# Designing a minibinder for a DUF4174 domain-containing protein

The target is a DUF4174 domain-containing protein from Maribacter sp.

Target sequence: MNSLKIILLLIMMQSVYTNAQDLTDYTWKNRVLILYKNKSNIEEISSAVKEVKQNNIEFKERDLLVFIYEDGEFLNTSNKTINLRSPNTLPKSHEGYILIGKDGSIKLKELYPINLEHLFNRIDSMPMRKSEMKLNN

Starting binder: NDDAKKEVIAIVQRIMQRIWNFLKRLLDKISKDNGLDESEKEAAESIIQAFMEPLYPKLLEAGAKLVQ

Modelled complex:
């Protein structure tokens, strides 16, 4: 096997092992919605997850990822643990959800119940989102 | 077409991430060399974010011209 094939194989192996391991790896690529979960908000977060799944297209259009945050760990919307490290700037607790913009800063910090119309309107008001929408028109 | 425009966005995002990662590594080095605390690091990151924010629409515009 020649040297080029070995290099390509090593690059492919690195891609598998270098999947996002830190929430900040999404900066400048994705907006992030963090749903805080505790024992007192099970119904509220269940309702929020249902709304998120019903609006998958609108989330994809805005490069908007969703993670559940419980006791220092991240979960996907199927409640499976994700190997993802939280930054020190993420609030350790909150009674609701937060929106992180593509620049890495918190844009919304709200209580449940989730309001997706408000969330989308906030995103669509941002300069980076407006420039993305102009490109698609 | 729509696929070409999506590729432009993806390329611009990759460029922004590479610049961001480079500047973050420089900030980490400067922080260690000068003993910056967490508040000083956050202020420096905010300056980097403000510097980079206007690049995004400019890169999108440039990319759109290249694929038309």

All structures and binding effects here are computed estimates that only experiments could confirm.

## 1. Q17R+M52V

The predicted interface for Q17R+M52V is far worse than that of the starting design, which remains the incumbent, our best so far. In that design, Gln17 on the binder's first helix hydrogen-bonds to the target backbone at Asp25 and Thr27 and rests against target Trp28 and Lys29. Met52, on its second helix, also meets Trp28. The variant cannot be placed reliably on the target, and either mutation could be responsible.

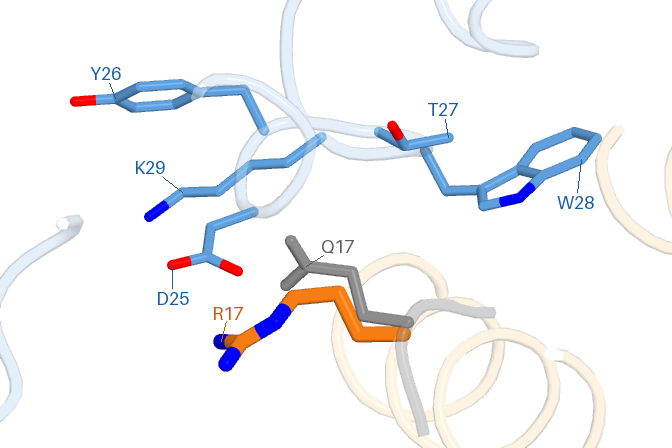
Q17R overlaid on the earlier pose, with the old side chain gray, the new one orange and target Asp25 through Lys29 blue. These views use one predicted model apiece and draw its polar contacts as dashes; the text counts only contacts that most of the models share.

## 2. P57I

I'd call P57I a predicted winner for binding, and it becomes the incumbent. Pro57, on the binder's second helix, only grazes target Ser131, whereas isoleucine lies against target Pro127, Met128 and Ser131. The gain plausibly comes from covering this largely nonpolar patch, though removing a proline may also help the helix.

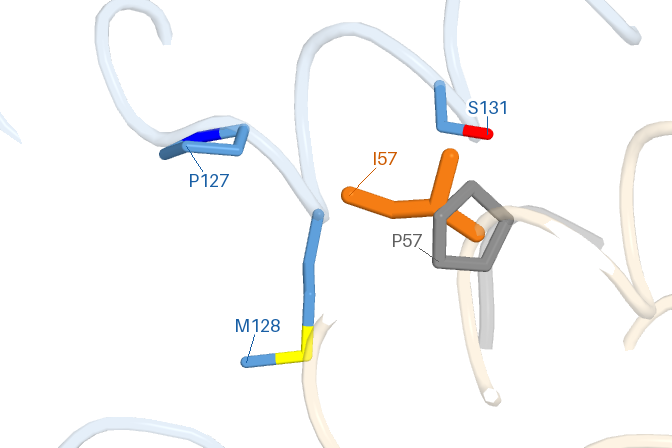
P57I beside target Pro127, Met128 and Ser131.

## 3. Q17R+M52H

The Q17R+M52H variant is predicted to bind far worse and is dropped. It replaces the same binder residues as round 1, Gln17 with its bonds to the target backbone and Met52 beside target Trp28, and again no dependable binding geometry emerges. Arginine is the common suspect, but both partner mutations could be harmful too.

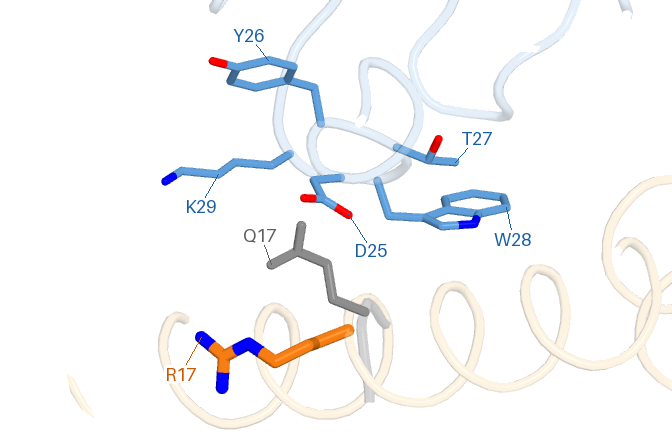
Q17R overlaid on the earlier pose, near target Asp25, Thr27 and Trp28.

## 4. Q13Y

There is reason to expect that Q13Y makes binding neither stronger nor weaker, so glutamine stays. On the binder's first helix, Gln13 touches target Lys29 and hydrogen-bonds to its backbone and to target Asp63. Tyrosine keeps the packing and the Asp63 bond but trades the backbone bond for one to target Lys102. Binder Val8 also loses contact with target Leu135. The exchanges seem to cancel.

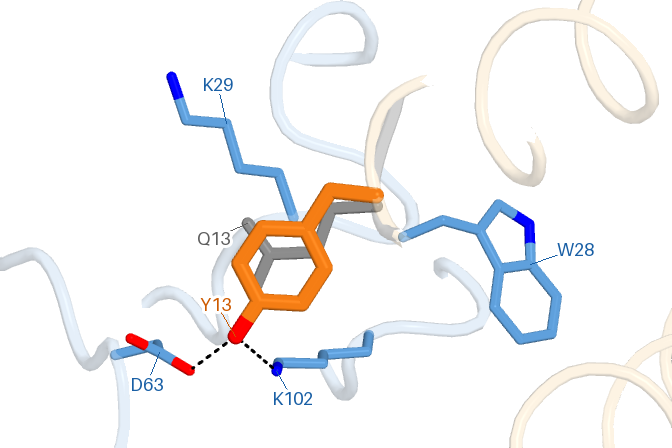
Q13Y near target Lys29, Asp63 and Lys102, with the old binder overlaid on the new pose.

## 5. W20I+E53F

The modelled interface for W20I+E53F is far worse than the incumbent's, and neither mutation is kept. Binder Trp20 lies against target Thr27 and Trp28, and binder Glu53 against target Met128. The variant has no trustworthy placement to compare. Isoleucine may be too small to replace a broad indole ring, but its effect cannot be separated from the phenylalanine's.

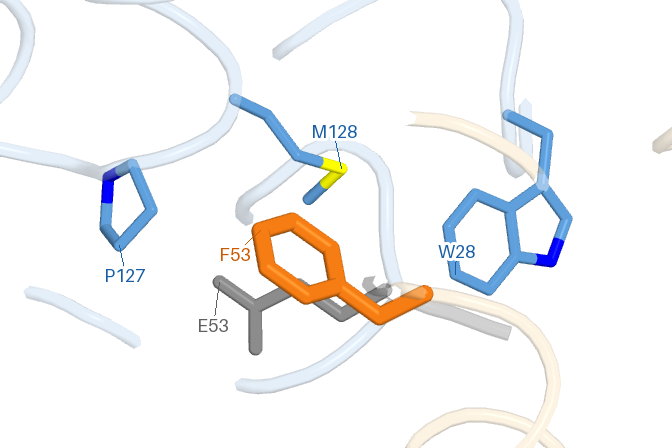
E53F overlaid on the earlier pose, near target Trp28, Pro127 and Met128.

## 6. M16Y

I'd call M16Y a heavy loser for predicted binding, and the incumbent stands. Met16, on the binder's first helix, sits against target Trp28, and this mutation alone leaves the binder's placement uncertain. A flexible methionine can mould itself to a ring, while a rigid, bulkier tyrosine with a polar tip probably fits poorly in that space.

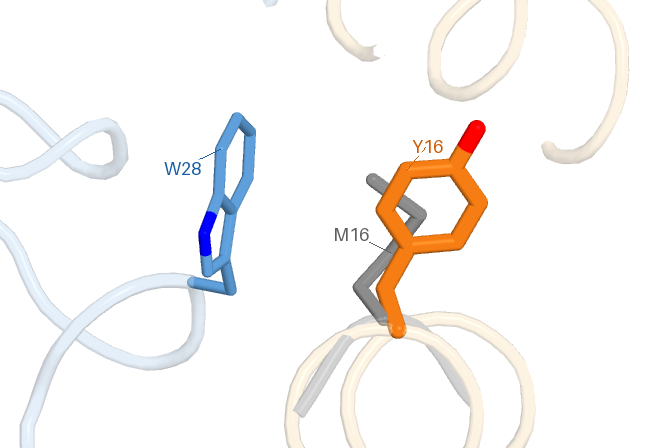
M16Y overlaid on the earlier pose, beside target Trp28.

## 7. P54G

The P54G variant is predicted to bind better, so P54G joins P57I in the incumbent. Neither residue at binder position 54 has a lasting target contact, and binder Val8 loses touch with target Leu135, so contacts do not explain the gain. Glycine is itself a poor helix former, but it may relieve a distortion that proline imposes on the second helix.

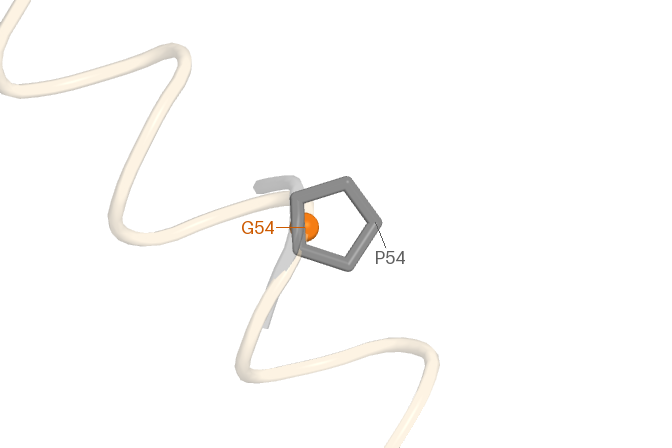
P54G, with the old binder overlaid on the new pose and no target residue close enough to draw.

## 8. Y56L

There is reason to expect that Y56L makes binding much weaker, and it is discarded. Tyr56, on the binder's second helix, hydrogen-bonds to target Lys102 and Glu132 while pressing against target Met128 and Glu132. The leucine variant finds no reliable position. Leucine has neither the hydroxyl nor the flat ring, suggesting that hydrophobicity alone is insufficient here.

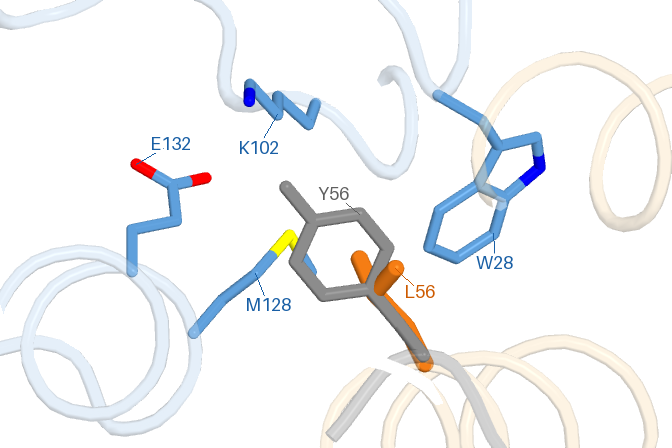
Y56L among target Trp28, Lys102, Met128 and Glu132.

## 9. R18K+Y56H

The computed interface for R18K+Y56H is far worse than that of the incumbent, which stays. Binder Arg18 touches target Gln14 beforehand, but the variant's geometry is too uncertain to assign contacts. Lysine preserves the charge, while histidine may be too short to reproduce the hydrogen bonds of binder Tyr56. Round 8 makes Y56H the likelier cause without proving it.

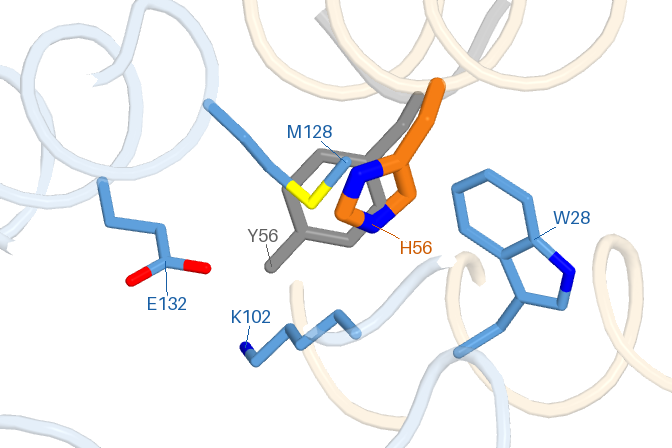
Y56H among target Trp28, Lys102, Met128 and Glu132.

## 10. N21K

I'd call N21K neutral for predicted binding, and it is not adopted in this round. Neither asparagine nor lysine at this position on the binder's first helix engages the target consistently, which may be why the added charge matters little. Binder Val8 regains contact with target Leu135, with no evident benefit.

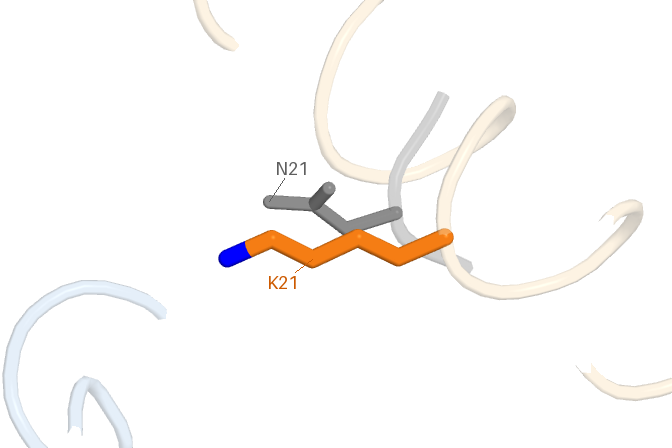
N21K, with no target residue close enough to draw.

## 11. R18P

The R18P variant is predicted to bind worse and is set aside. Binder position 18 loses its contact with target Gln14, although binder Lys5 and Val8 gain contacts with target Asn136 and Leu135, respectively. Proline lacks the backbone hydrogen that a helix uses for bonding, so a disturbed first helix is a plausible cause.

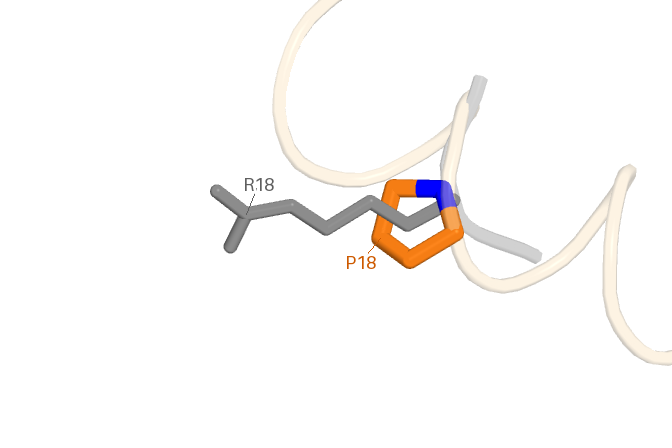
R18P, with the old binder overlaid on the new pose and no target residue close enough to draw.

## 12. K5L+W20V

There is reason to expect that K5L+W20V makes binding much weaker, so the incumbent holds. Binder Lys5 lies along target Leu135 and hydrogen-bonds to its backbone, while binder Trp20 covers target Thr27 and Trp28. No convincing complex emerges for the variant. Leucine's side chain cannot donate that bond, and valine offers little surface. Both rounds that shrink Trp20 fare badly, but neither tests it alone.

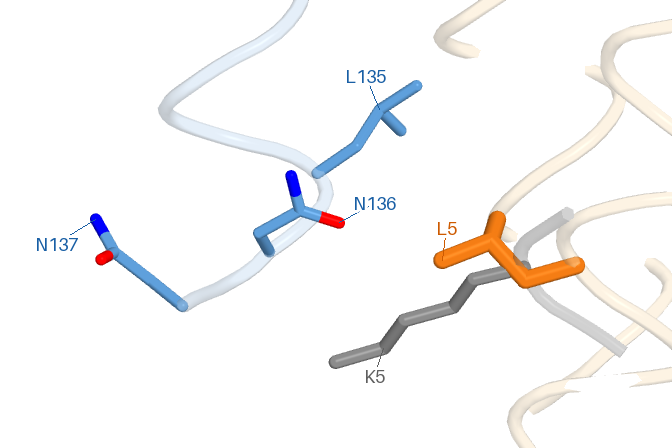
K5L near target Leu135, Asn136 and Asn137.

## 13. Q49R+F51A

The predicted interface for Q49R+F51A is better than the incumbent's, and both mutations are carried forward. Gln49, on the binder's second helix, hydrogen-bonds to the backbone of target Asp103. Arginine keeps that bond and adds packing against Asp103, where its length and positive charge may suit the acidic neighbor. Binder position 51 has no persistent target contact before or after, but an indirect contribution remains possible.

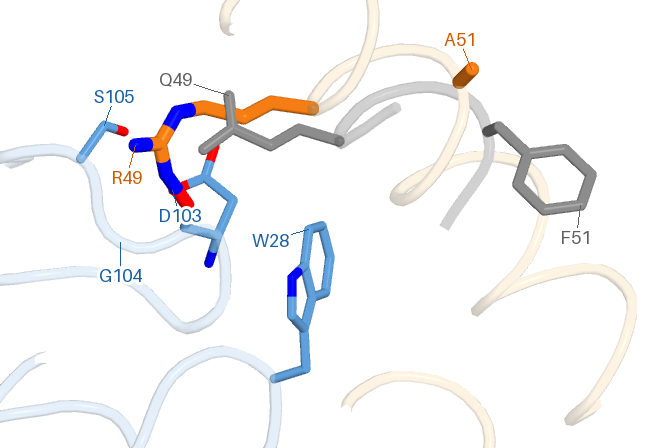
Q49R+F51A with target Trp28, Asp103, Gly104 and Ser105.

## 14. I9K+R18I+N21K

I'd call I9K+R18I+N21K a predicted winner, and all three first-helix mutations enter the incumbent. Binder position 9 exchanges nonpolar contact with target Leu135 for a salt bridge to target Asp63. Binder Arg18, which by now touches target Ile11 and hydrogen-bonds to target Gln14, gives way to an isoleucine with no stable contact. Binder position 21 still has none. The salt bridge is an attractive explanation, especially as N21K alone is neutral in round 10, but its effect is not isolated.

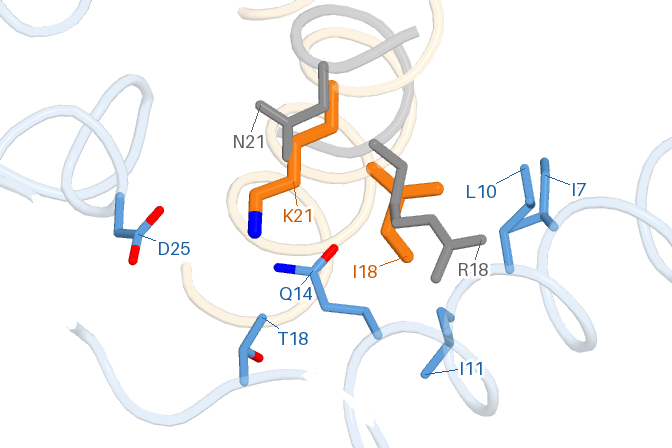
R18I+N21K with target Ile7, Leu10, Ile11, Gln14, Thr18 and Asp25.

## 15. K9R+M52E+L60F

The K9R+M52E+L60F variant is predicted to bind far worse and is rejected. In the incumbent, Lys9 pairs with target Asp63, Met52 meets target Trp28, and Leu60 rests on target Ser131 and Glu132. The variant's arrangement is unresolved. Arginine conserves charge, so burying glutamate beside Trp28 or crowding binder position 60 seems the likelier problem.

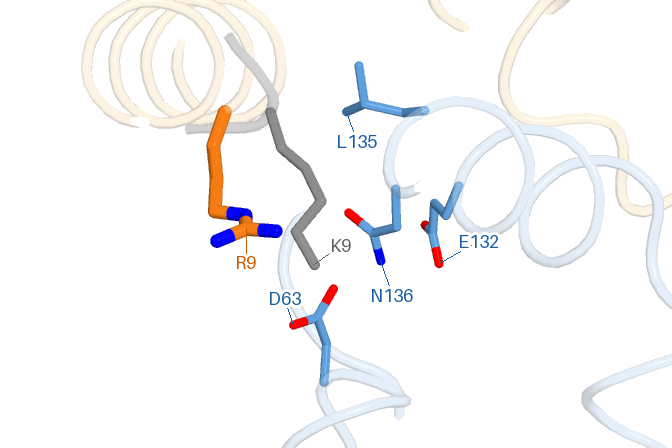
K9R overlaid on the earlier pose, near target Asp63, Glu132, Leu135 and Asn136.

## 16. I15M+Y56R

There is reason to expect that I15M+Y56R makes binding much weaker, and the pair is dropped. Binder position 15 has no regular target contact in either form. Binder Arg56 touches target Trp28 and Met128 and forms a salt bridge with target Glu132, but it puts positive charge near target Lys102, formerly tyrosine's hydrogen-bond partner. Binder Glu53 also loses target Pro127, and binder Leu60 loses target Ser131 and Glu132. Repulsion and lost packing probably outweigh the salt bridge.

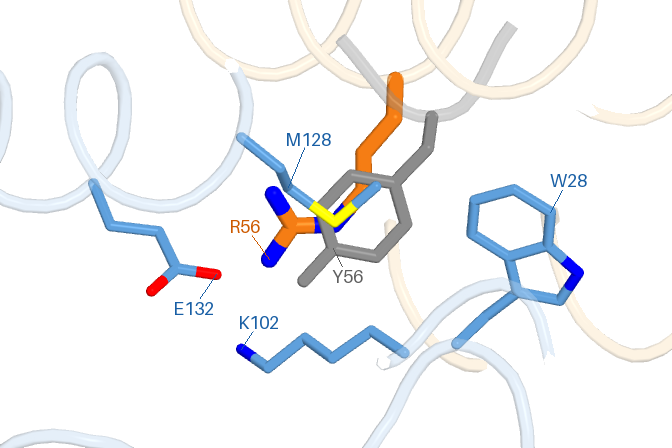
Y56R among target Trp28, Lys102, Met128 and Glu132.

## 17. R49F

The modelled interface for R49F is far worse than the incumbent's, so arginine stays. Phenylalanine gives up the hydrogen bond to the backbone of target Asp103 and only brushes that residue and target Trp28. Binder Trp20 also loses target Thr27, and binder Glu53 and Ile57 lose target Met128. The bond that both glutamine and arginine supply may help seat the whole binder.

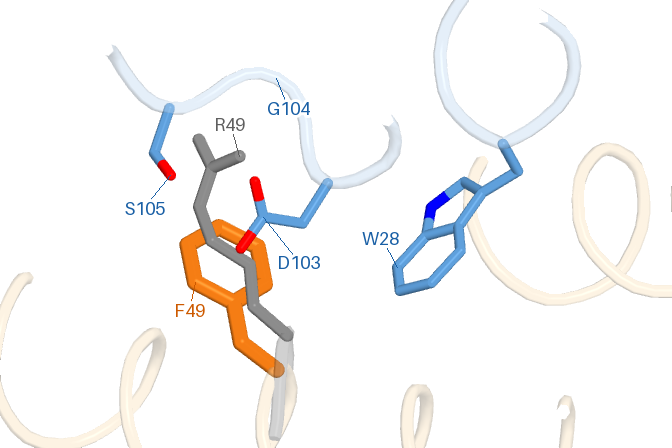
R49F near target Trp28, Asp103, Gly104 and Ser105.

## 18. M52Y

I'd call M52Y a predicted loser for binding, and methionine is retained. Both side chains lie against target Trp28, and binder Lys5 even gains a hydrogen bond to the backbone of target Asn137. The contacts therefore leave the decline unexplained, though methionine may simply conform to the ring better.

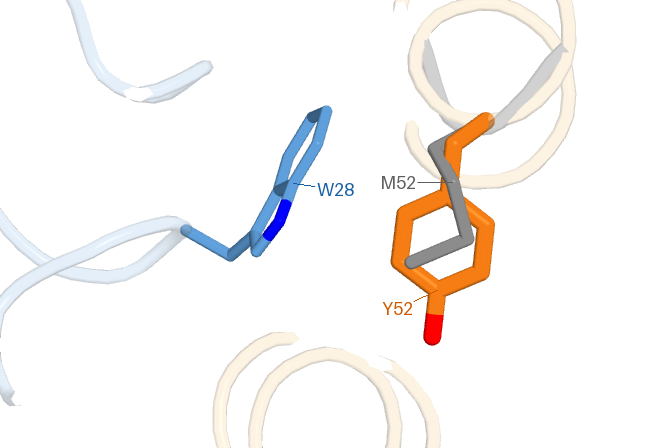
M52Y beside target Trp28.

## 19. R14T+E53V

The R14T+E53V variant is predicted to bind about the same, leaving the incumbent in place. Binder position 14 makes no sustained target contact either way. At binder position 53, glutamate touches target Pro127 and Met128, while valine touches target Trp28 and Met128. This looks like an even trade and suggests that the negative charge is dispensable.

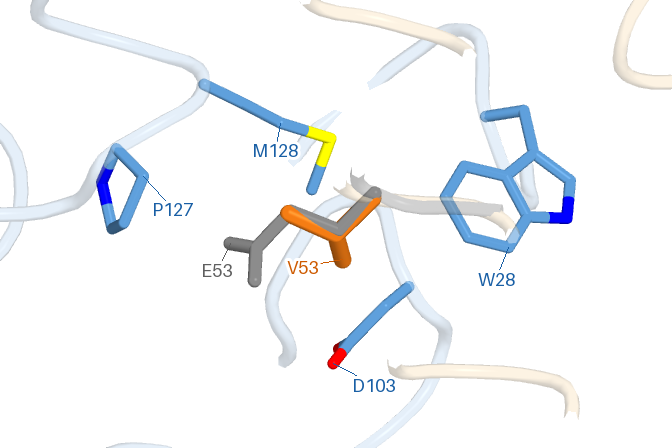
E53V near target Trp28, Asp103, Pro127 and Met128.

## The final design

The best design is the incumbent from round 14. It carries I9K+R18I+N21K+Q49R+F51A+P54G+P57I and is predicted to bind far better than the start, with a confidently modelled interface.

Final sequence: NDDAKKEVKAIVQRIMQIIWKFLKRLLDKISKDNGLDESEKEAAESIIRAAMEGLYIKLLEAGAKLVQ

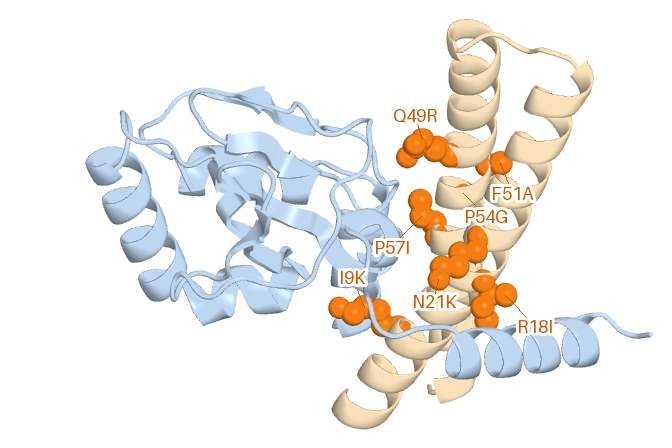
The whole final complex, with the target pale blue, the binder pale orange and side chains that differ from the start as orange spheres.

## What this target wants from a binder

The predictions favor a nonpolar surround for target Trp28, built from binder Met16, Trp20 and Met52. Flexible methionine is preferred to tyrosine at both 16 and 52. A large ring appears useful at 20, although that evidence comes from paired mutations. Nearby, binder Gln17 bonds to the target backbone at Asp25 and Thr27, and both variants with arginine there fare badly.

The favored polar contacts are specific. Binder position 56 does best with tyrosine, whose neutral hydroxyl can serve both target Lys102 and Glu132. Binder position 49 favors a hydrogen-bond donor such as arginine for the backbone of target Asp103. Binder Lys5 bonds to the backbone of target Leu135, and binder Lys9, gained within a group of mutations, pairs with target Asp63.

Along the target helix from Pro127 to Glu132, the predictions favor nonpolar packing by binder Ile57, with binder Leu60 alongside. Binder positions 13 and 53 appear to allow some variation. The predictions argue against proline at binder helix positions 18, 54 and 57, against shrinking binder Trp20 or replacing binder Tyr56, and against exchanging the donor at binder position 49 for a nonpolar ring.